# Variants of a minibinder against a UPF0033 domain-containing protein

The target was a UPF0033 domain-containing protein from Acetobacteraceae.

Target sequence: MNDALMPEQHNGTSATALDITAEKCPMTFVRTRLALDVLAPGGLLAVRLMGEEPHRNVSRSARALGHSIVADTPQPDGSVVLTIRKKEASPTPA

Starting binder sequence: SEFAAKLDKFIKEKGAKTPEETLDAIEEFLAQNGLGEKYKELVDEVRKVGDPNLVDIFKHFVAMVEEQNMDKDIPDMIKEVKELNEANQ

All structures and outcomes here were computed, so each verdict came from a prediction and not from an assay.

Variant 1. The starting design served as the reference, meaning the best design so far, on which each variant was built and against which it was judged. D76W replaced the binder's Asp76, which lay in helix 5 against target Met27. With this mutation, the binder was predicted to bind far less readily, and the reference stood. No reliable bound arrangement emerged, so the cause was uncertain, though the large indole ring may not have fitted where a short side chain had been.

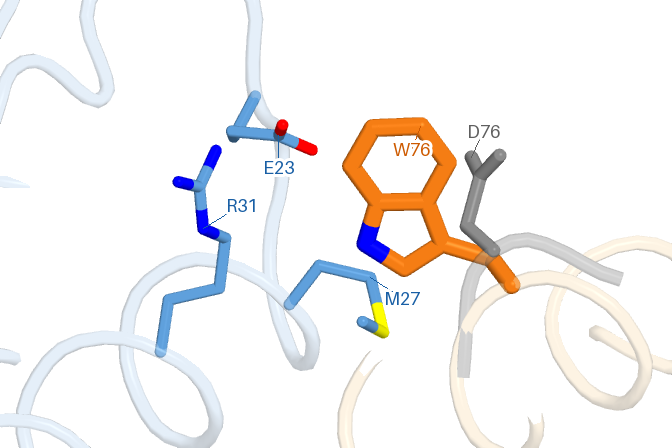
D76W is shown near target Glu23, Met27 and Arg31, with the old side chain in gray, the new one in orange and target residues in blue. Dashes in these pictures mark polar contacts in a single prediction; the text follows the consensus of the predictions, so the two can differ.

Variant 2. F58V shrank Phe58, a residue of binder helix 4 that had no consistent contact with the target. The modelled binder held the target far less firmly, and Phe58 was kept. The variant could not be placed with confidence, and direct contacts did not explain the loss. One possibility was that the ring supported the binder's own fold.

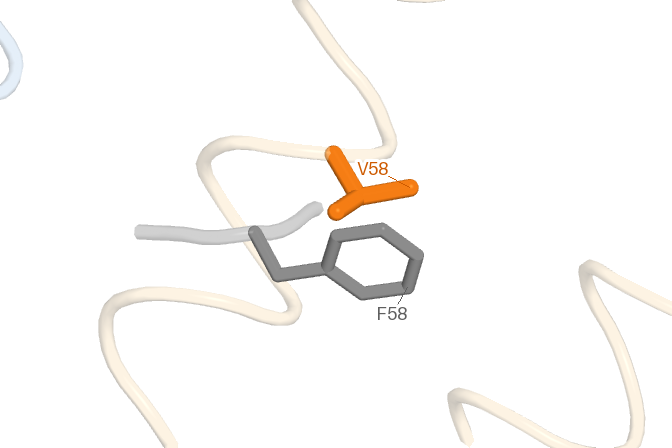
F58V is shown with no target residue close enough to be drawn.

Variant 3. L54M and E80D were made together. The binder's Leu54, in helix 4, only grazed target Leu34, while Glu80, in helix 5, lay against target Arg31 and formed a salt bridge with it. Predicted affinity was greatly reduced, and both mutations were dropped. There was no dependable complex to inspect. Aspartate has a shorter reach than glutamate and suits helices less well, but either mutation could have been responsible.

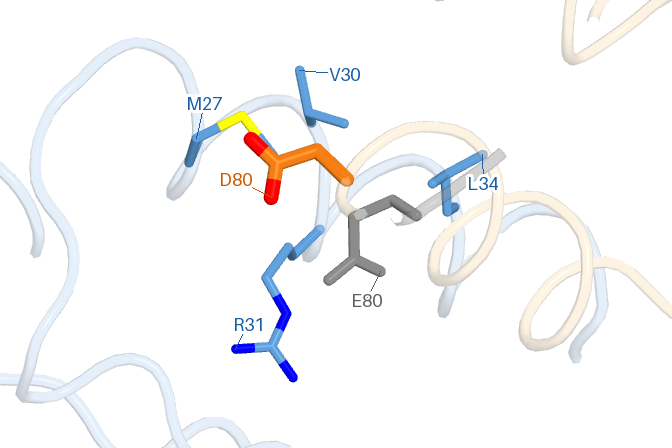
E80D is shown near target Met27, Val30, Arg31 and Leu34, with the variant laid onto the earlier design's pose.

Variant 4. L54R put a long, positively charged side chain where the binder's Leu54 had brushed target Leu34. The binder was now expected to bind less readily, so leucine stayed. The variant's position on the target was uncertain. Arginine may have been a poor neighbor for the nonpolar Leu34, or may have disturbed packing within the binder.

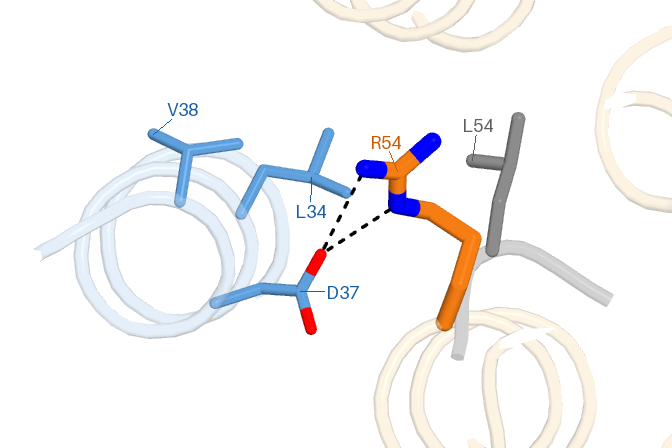
L54R is shown beside target Leu34, Asp37 and Val38.

Variant 5. I57M changed Ile57 in binder helix 4, which nestled against Val30, Arg33 and Leu34 on a target helix. With methionine, the binder was predicted to hold the target far less firmly, and the mutation was discarded. No trustworthy binding mode was found. Both residues are hydrophobic and similar in size, which suggested that the site depended on isoleucine's compact, branched shape.

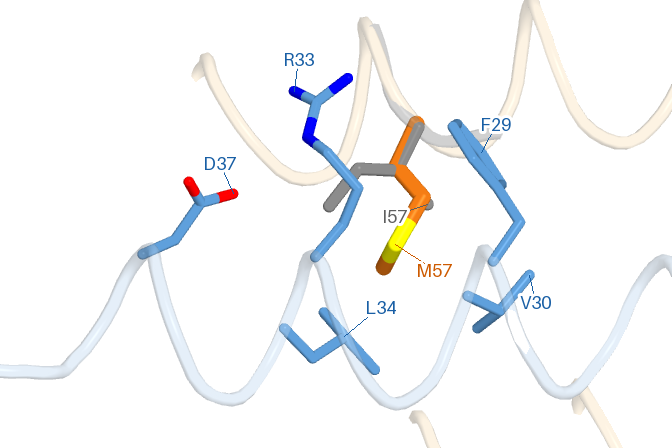
I57M is shown near target Phe29, Val30, Arg33, Leu34 and Asp37, with the variant laid onto the earlier design's pose.

Variant 6. L54A trimmed the binder leucine that skimmed target Leu34, and D73I replaced Asp73, which rested on target Pro26 from helix 5. Computed affinity fell sharply, and the starting design remained the reference. The variant had no well-defined placement on the target, and the effect of shortening one side chain could not be separated from that of branching the other.

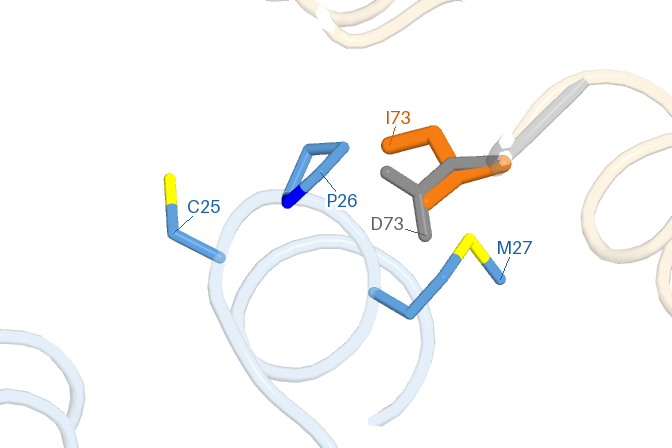
D73I is shown near target Cys25, Pro26 and Met27, with the variant laid onto the earlier design's pose.

Variant 7. H60E changed His60 in binder helix 4, which leaned on target Phe29, and E80V removed the glutamate that paired with target Arg31. The binder was predicted to bind more readily, and this variant became the reference. Glu60 still met Phe29, while Val80 lightly touched target Met27, Val30, Arg31 and Leu34. The binder's Leu84 also came into contact with Leu34. A small hydrophobic residue may have suited this largely nonpolar patch better than a charged one, although the gain could be credited only to the pair.

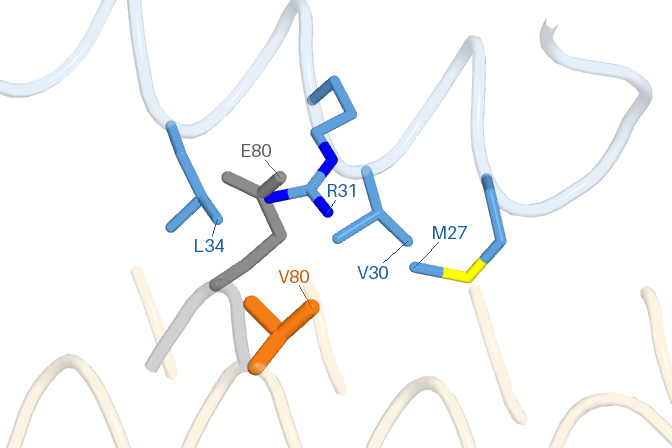
E80V is shown among target Met27, Val30, Arg31 and Leu34.

Variant 8. E60F placed an aromatic ring where the binder's new Glu60 lay against target Phe29. The modelled binder held the target less firmly, and Glu60 was retained. Phe60 did contact Phe29, but the binder's Met64 no longer did. The added ring may therefore have displaced a useful neighbor instead of enlarging the interface.

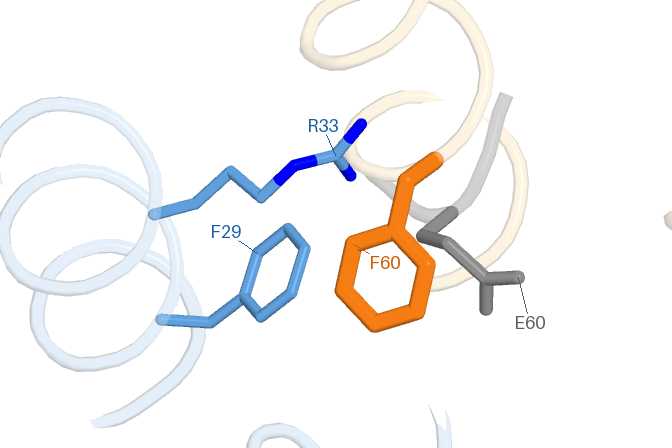
E60F is shown beside target Phe29 and Arg33.

Variant 9. M77I altered Met77 in binder helix 5, which pressed against target Val30. Predicted affinity was reduced, so methionine stayed. Ile77 still reached Val30, and the contacts alone did not account for the difference. A flexible, unbranched side chain may have settled into this space more easily than one that branched next to the backbone.

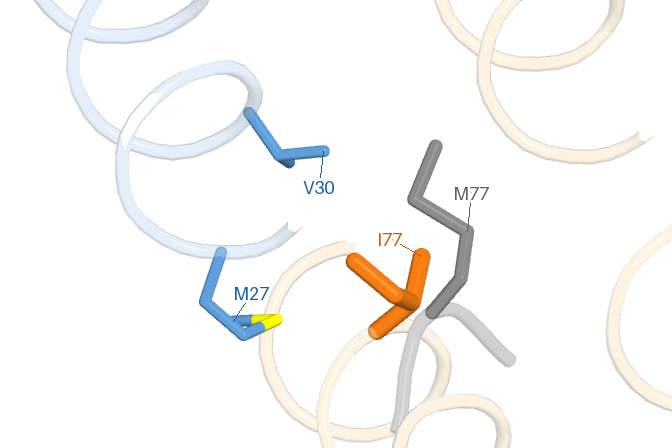
M77I is shown beside target Met27 and Val30.

Variant 10. V80G removed the side chain of the binder's Val80, which had made glancing contact with target Met27, Val30, Arg31 and Leu34. The binder was expected to bind less readily, and Val80 was kept. Gly80 only brushed Met27 and Arg31, and the interface rearranged. Target Pro26 lost the binder's Met64 and Met70 but gained Met77. The binder's Glu83 formed a salt bridge with Arg31 while approaching the like charge of target Glu23, and a similar pairing of binder Asp51 with target Asp37 disappeared. Lost packing and glycine's tendency to loosen helices were both plausible causes.

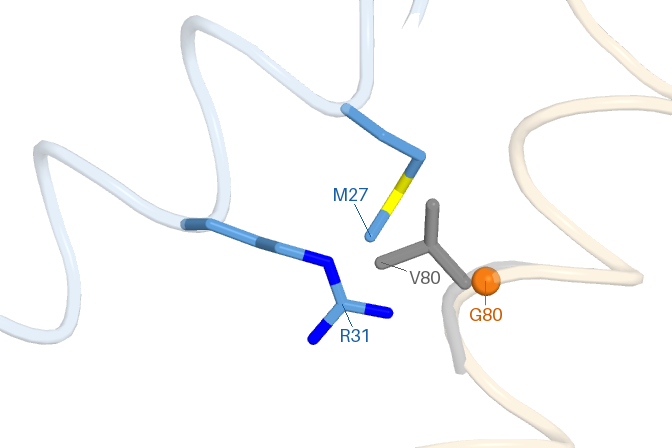
V80G is shown near target Met27 and Arg31, with the old binder laid onto the new pose.

Variant 11. V80I added a carbon to the same binder valine, with its light contacts to target Met27, Val30, Arg31 and Leu34. In the prediction, the binder held the target about as firmly, and the reference did not change. Ile80 sat more fully against Met27. The position apparently tolerated either of these branched hydrophobic residues, with no clear reward for the closer contact.

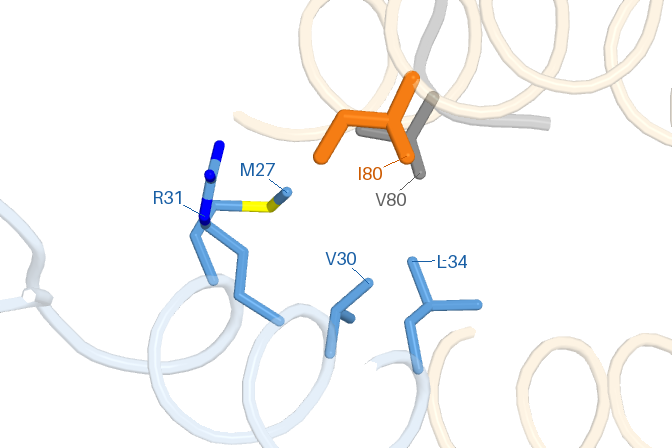
V80I is shown among target Met27, Val30, Arg31 and Leu34.

Variant 12. L84V shortened Leu84 in binder helix 5, which lay against target Leu34. Computed affinity improved, and L84V joined H60E and E80V in the reference. Val84 kept the same partner, so no new contact explained the gain. The smaller side chain may have let the helix fit more comfortably against the target.

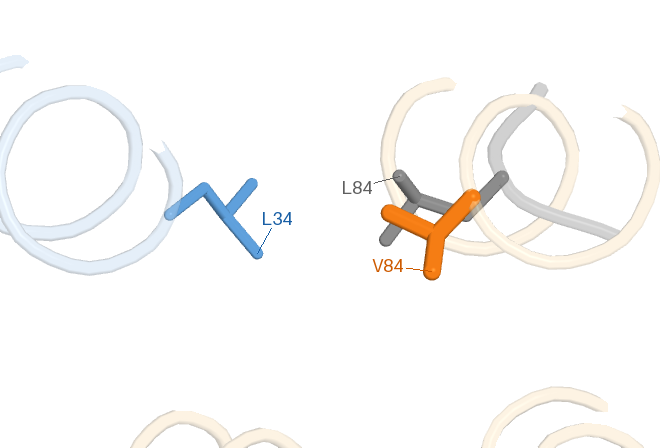
L84V is shown beside target Leu34.

Variant 13. F61V replaced Phe61 in binder helix 4, which rested on target Pro26, and V84I enlarged the valine beside target Leu34. The binder was predicted to bind less readily, and neither mutation was carried forward. Val61 contacted Pro26 and also target Phe29, whereas Ile84 had no stable partner on the target. Losing the aromatic ring, the Leu34 contact or both could have caused the decline.

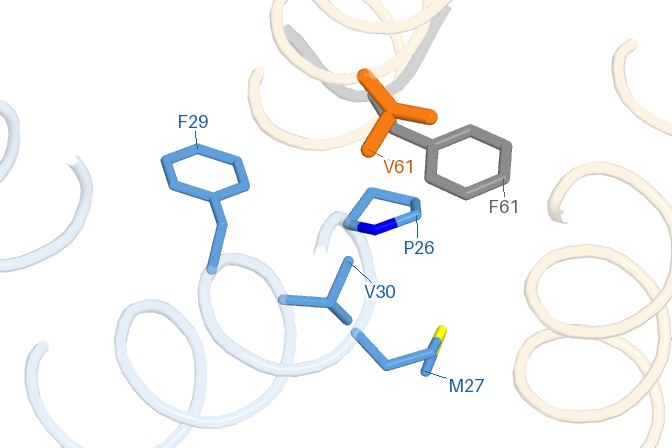
F61V is shown near target Pro26, Met27, Phe29 and Val30.

Variant 14. D73A cut back the binder's Asp73, which in this reference lay on target Pro26 and formed a salt bridge with target Lys24. The modelled binder held the target more firmly, and the variant became the reference. Ala73 kept the Pro26 contact without the salt bridge, and the binder's Met77 gained a contact with target Met27. Alanine favors helices and avoids the cost of stripping water from a charge near a nonpolar surface, and these benefits may have outweighed the lost ion pair.

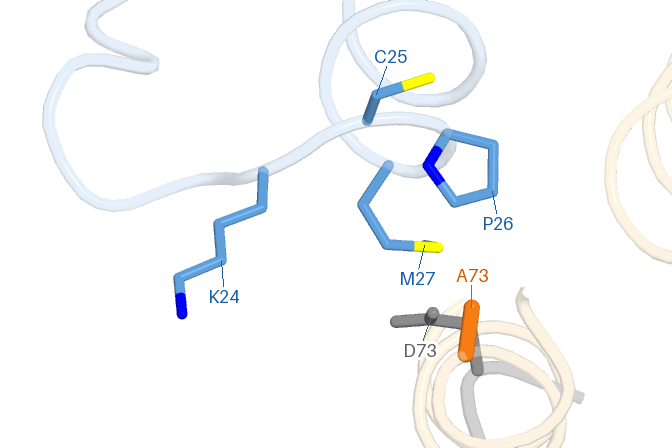
D73A is shown near target Lys24, Cys25, Pro26 and Met27.

Variant 15. E60V and V80D changed the binder's Glu60, next to target Phe29, and Val80, which by now sat against target Met27. Predicted affinity was reduced, and both were dropped. Val60 still met Phe29, Asp80 formed a salt bridge with target Arg31, and binder Phe61 reached target Val30. However, binder Met77 lost Met27, Val84 lost target Leu34, and Glu83 lost the salt bridge it made with Arg31 in the reference. Asp80 may have merely taken over that ion pair at the expense of packing, though E60V could also have contributed.

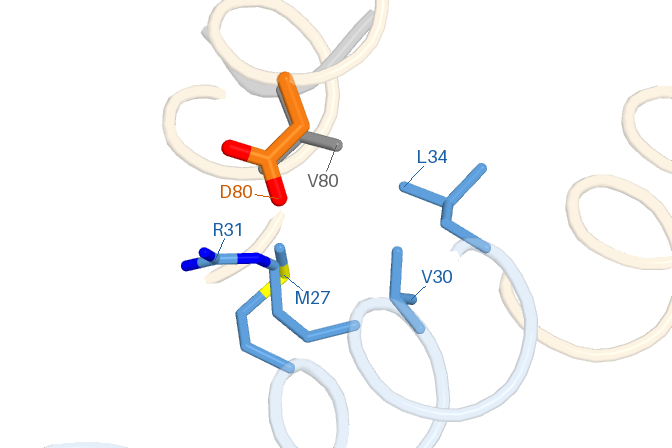
V80D is shown among target Met27, Val30, Arg31 and Leu34.

Variant 16. E83D shortened Glu83 in binder helix 5, the salt-bridge partner of target Arg31. The binder was expected to bind much as before, and the reference kept Glu83. Asp83 made no lasting contact with the target, which suggested that this salt bridge had contributed little. Ion pairs often do when water can compete for both charges.

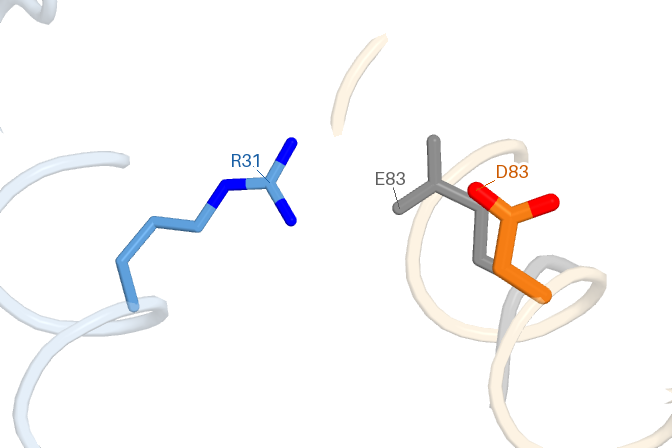
E83D is shown near target Arg31.

Variant 17. V80Y put a large aromatic side chain in place of the binder's Val80, which lay on target Met27. With tyrosine, the binder was predicted to hold the target far less firmly, and valine stayed. Tyr80 spread across target Met27, Val30, Arg31 and Leu34, while binder Glu83 lost its salt bridge with Arg31. Because E83D had removed that bridge at little cost, crowding by the ring was the likelier explanation.

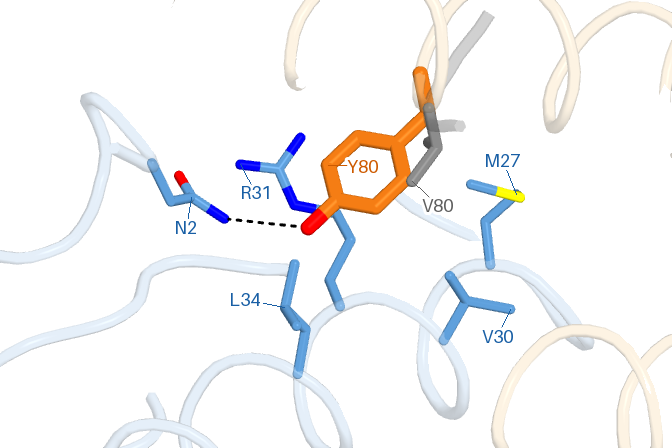
V80Y is shown with target Asn2, Met27, Val30, Arg31 and Leu34.

Variant 18. N53S changed Asn53 in binder helix 4, which sat against target Asp37. Computed affinity was essentially unchanged, and Asn53 remained. Ser53 preserved the contact and added a hydrogen bond to Asp37. That bond may simply have replaced bonds to water, leaving little net benefit.

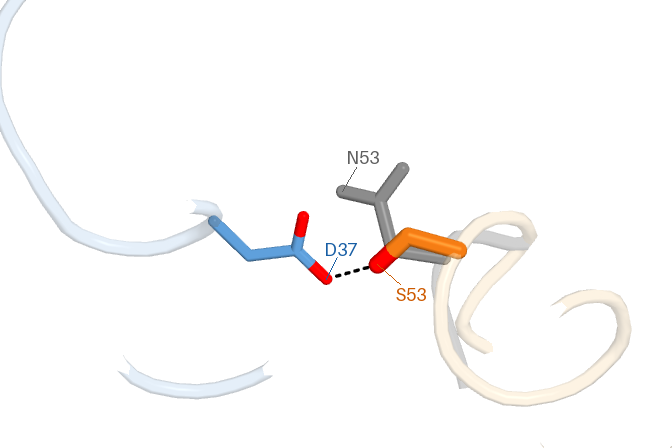
N53S is shown beside target Asp37.

The best design overall was variant 14, which carried H60E, D73A, E80V and L84V. It was predicted to bind far better than the starting design, and its interface was modelled with confidence.

Final binder sequence: SEFAAKLDKFIKEKGAKTPEETLDAIEEFLAQNGLGEKYKELVDEVRKVGDPNLVDIFKEFVAMVEEQNMDKAIPDMIKVVKEVNEANQ

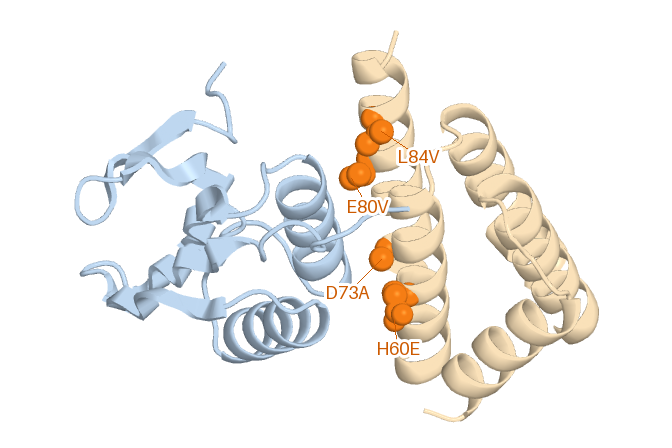
The final complex is shown with the target in pale blue, the binder in pale orange and the side chains changed by H60E, D73A, E80V and L84V as orange spheres.

The predictions favored a binder whose helices 4 and 5 fitted closely over the target's nonpolar Pro26, Met27, Phe29, Val30 and Leu34. In helix 4, this meant branched Ile57 against target Val30, Arg33 and Leu34, with Phe61 on Pro26 and Met64 spanning Pro26 and Phe29. Met70, in a binder loop, covered Cys25 and Pro26. In helix 5, the favored residues were a small alanine at 73, a flexible methionine at 77, valine or isoleucine at 80, and a compact valine at 84.

Among the binder's polar residues, glutamate was preferred to phenylalanine at 60, and aspartate to tryptophan at 76. Asp56 formed a salt bridge with target Arg33 but was never varied, while the salt bridge from 83 and an added hydrogen bond from 53 made little predicted difference. The predictions disfavored large aromatic residues at binder positions 60, 76 and 80, glycine at 80, arginine at 54, valine in place of Phe58, and exchanges between isoleucine and methionine at 57 or 77. Overall, they favored side chains of suitable size and shape over those that simply touched more of the target.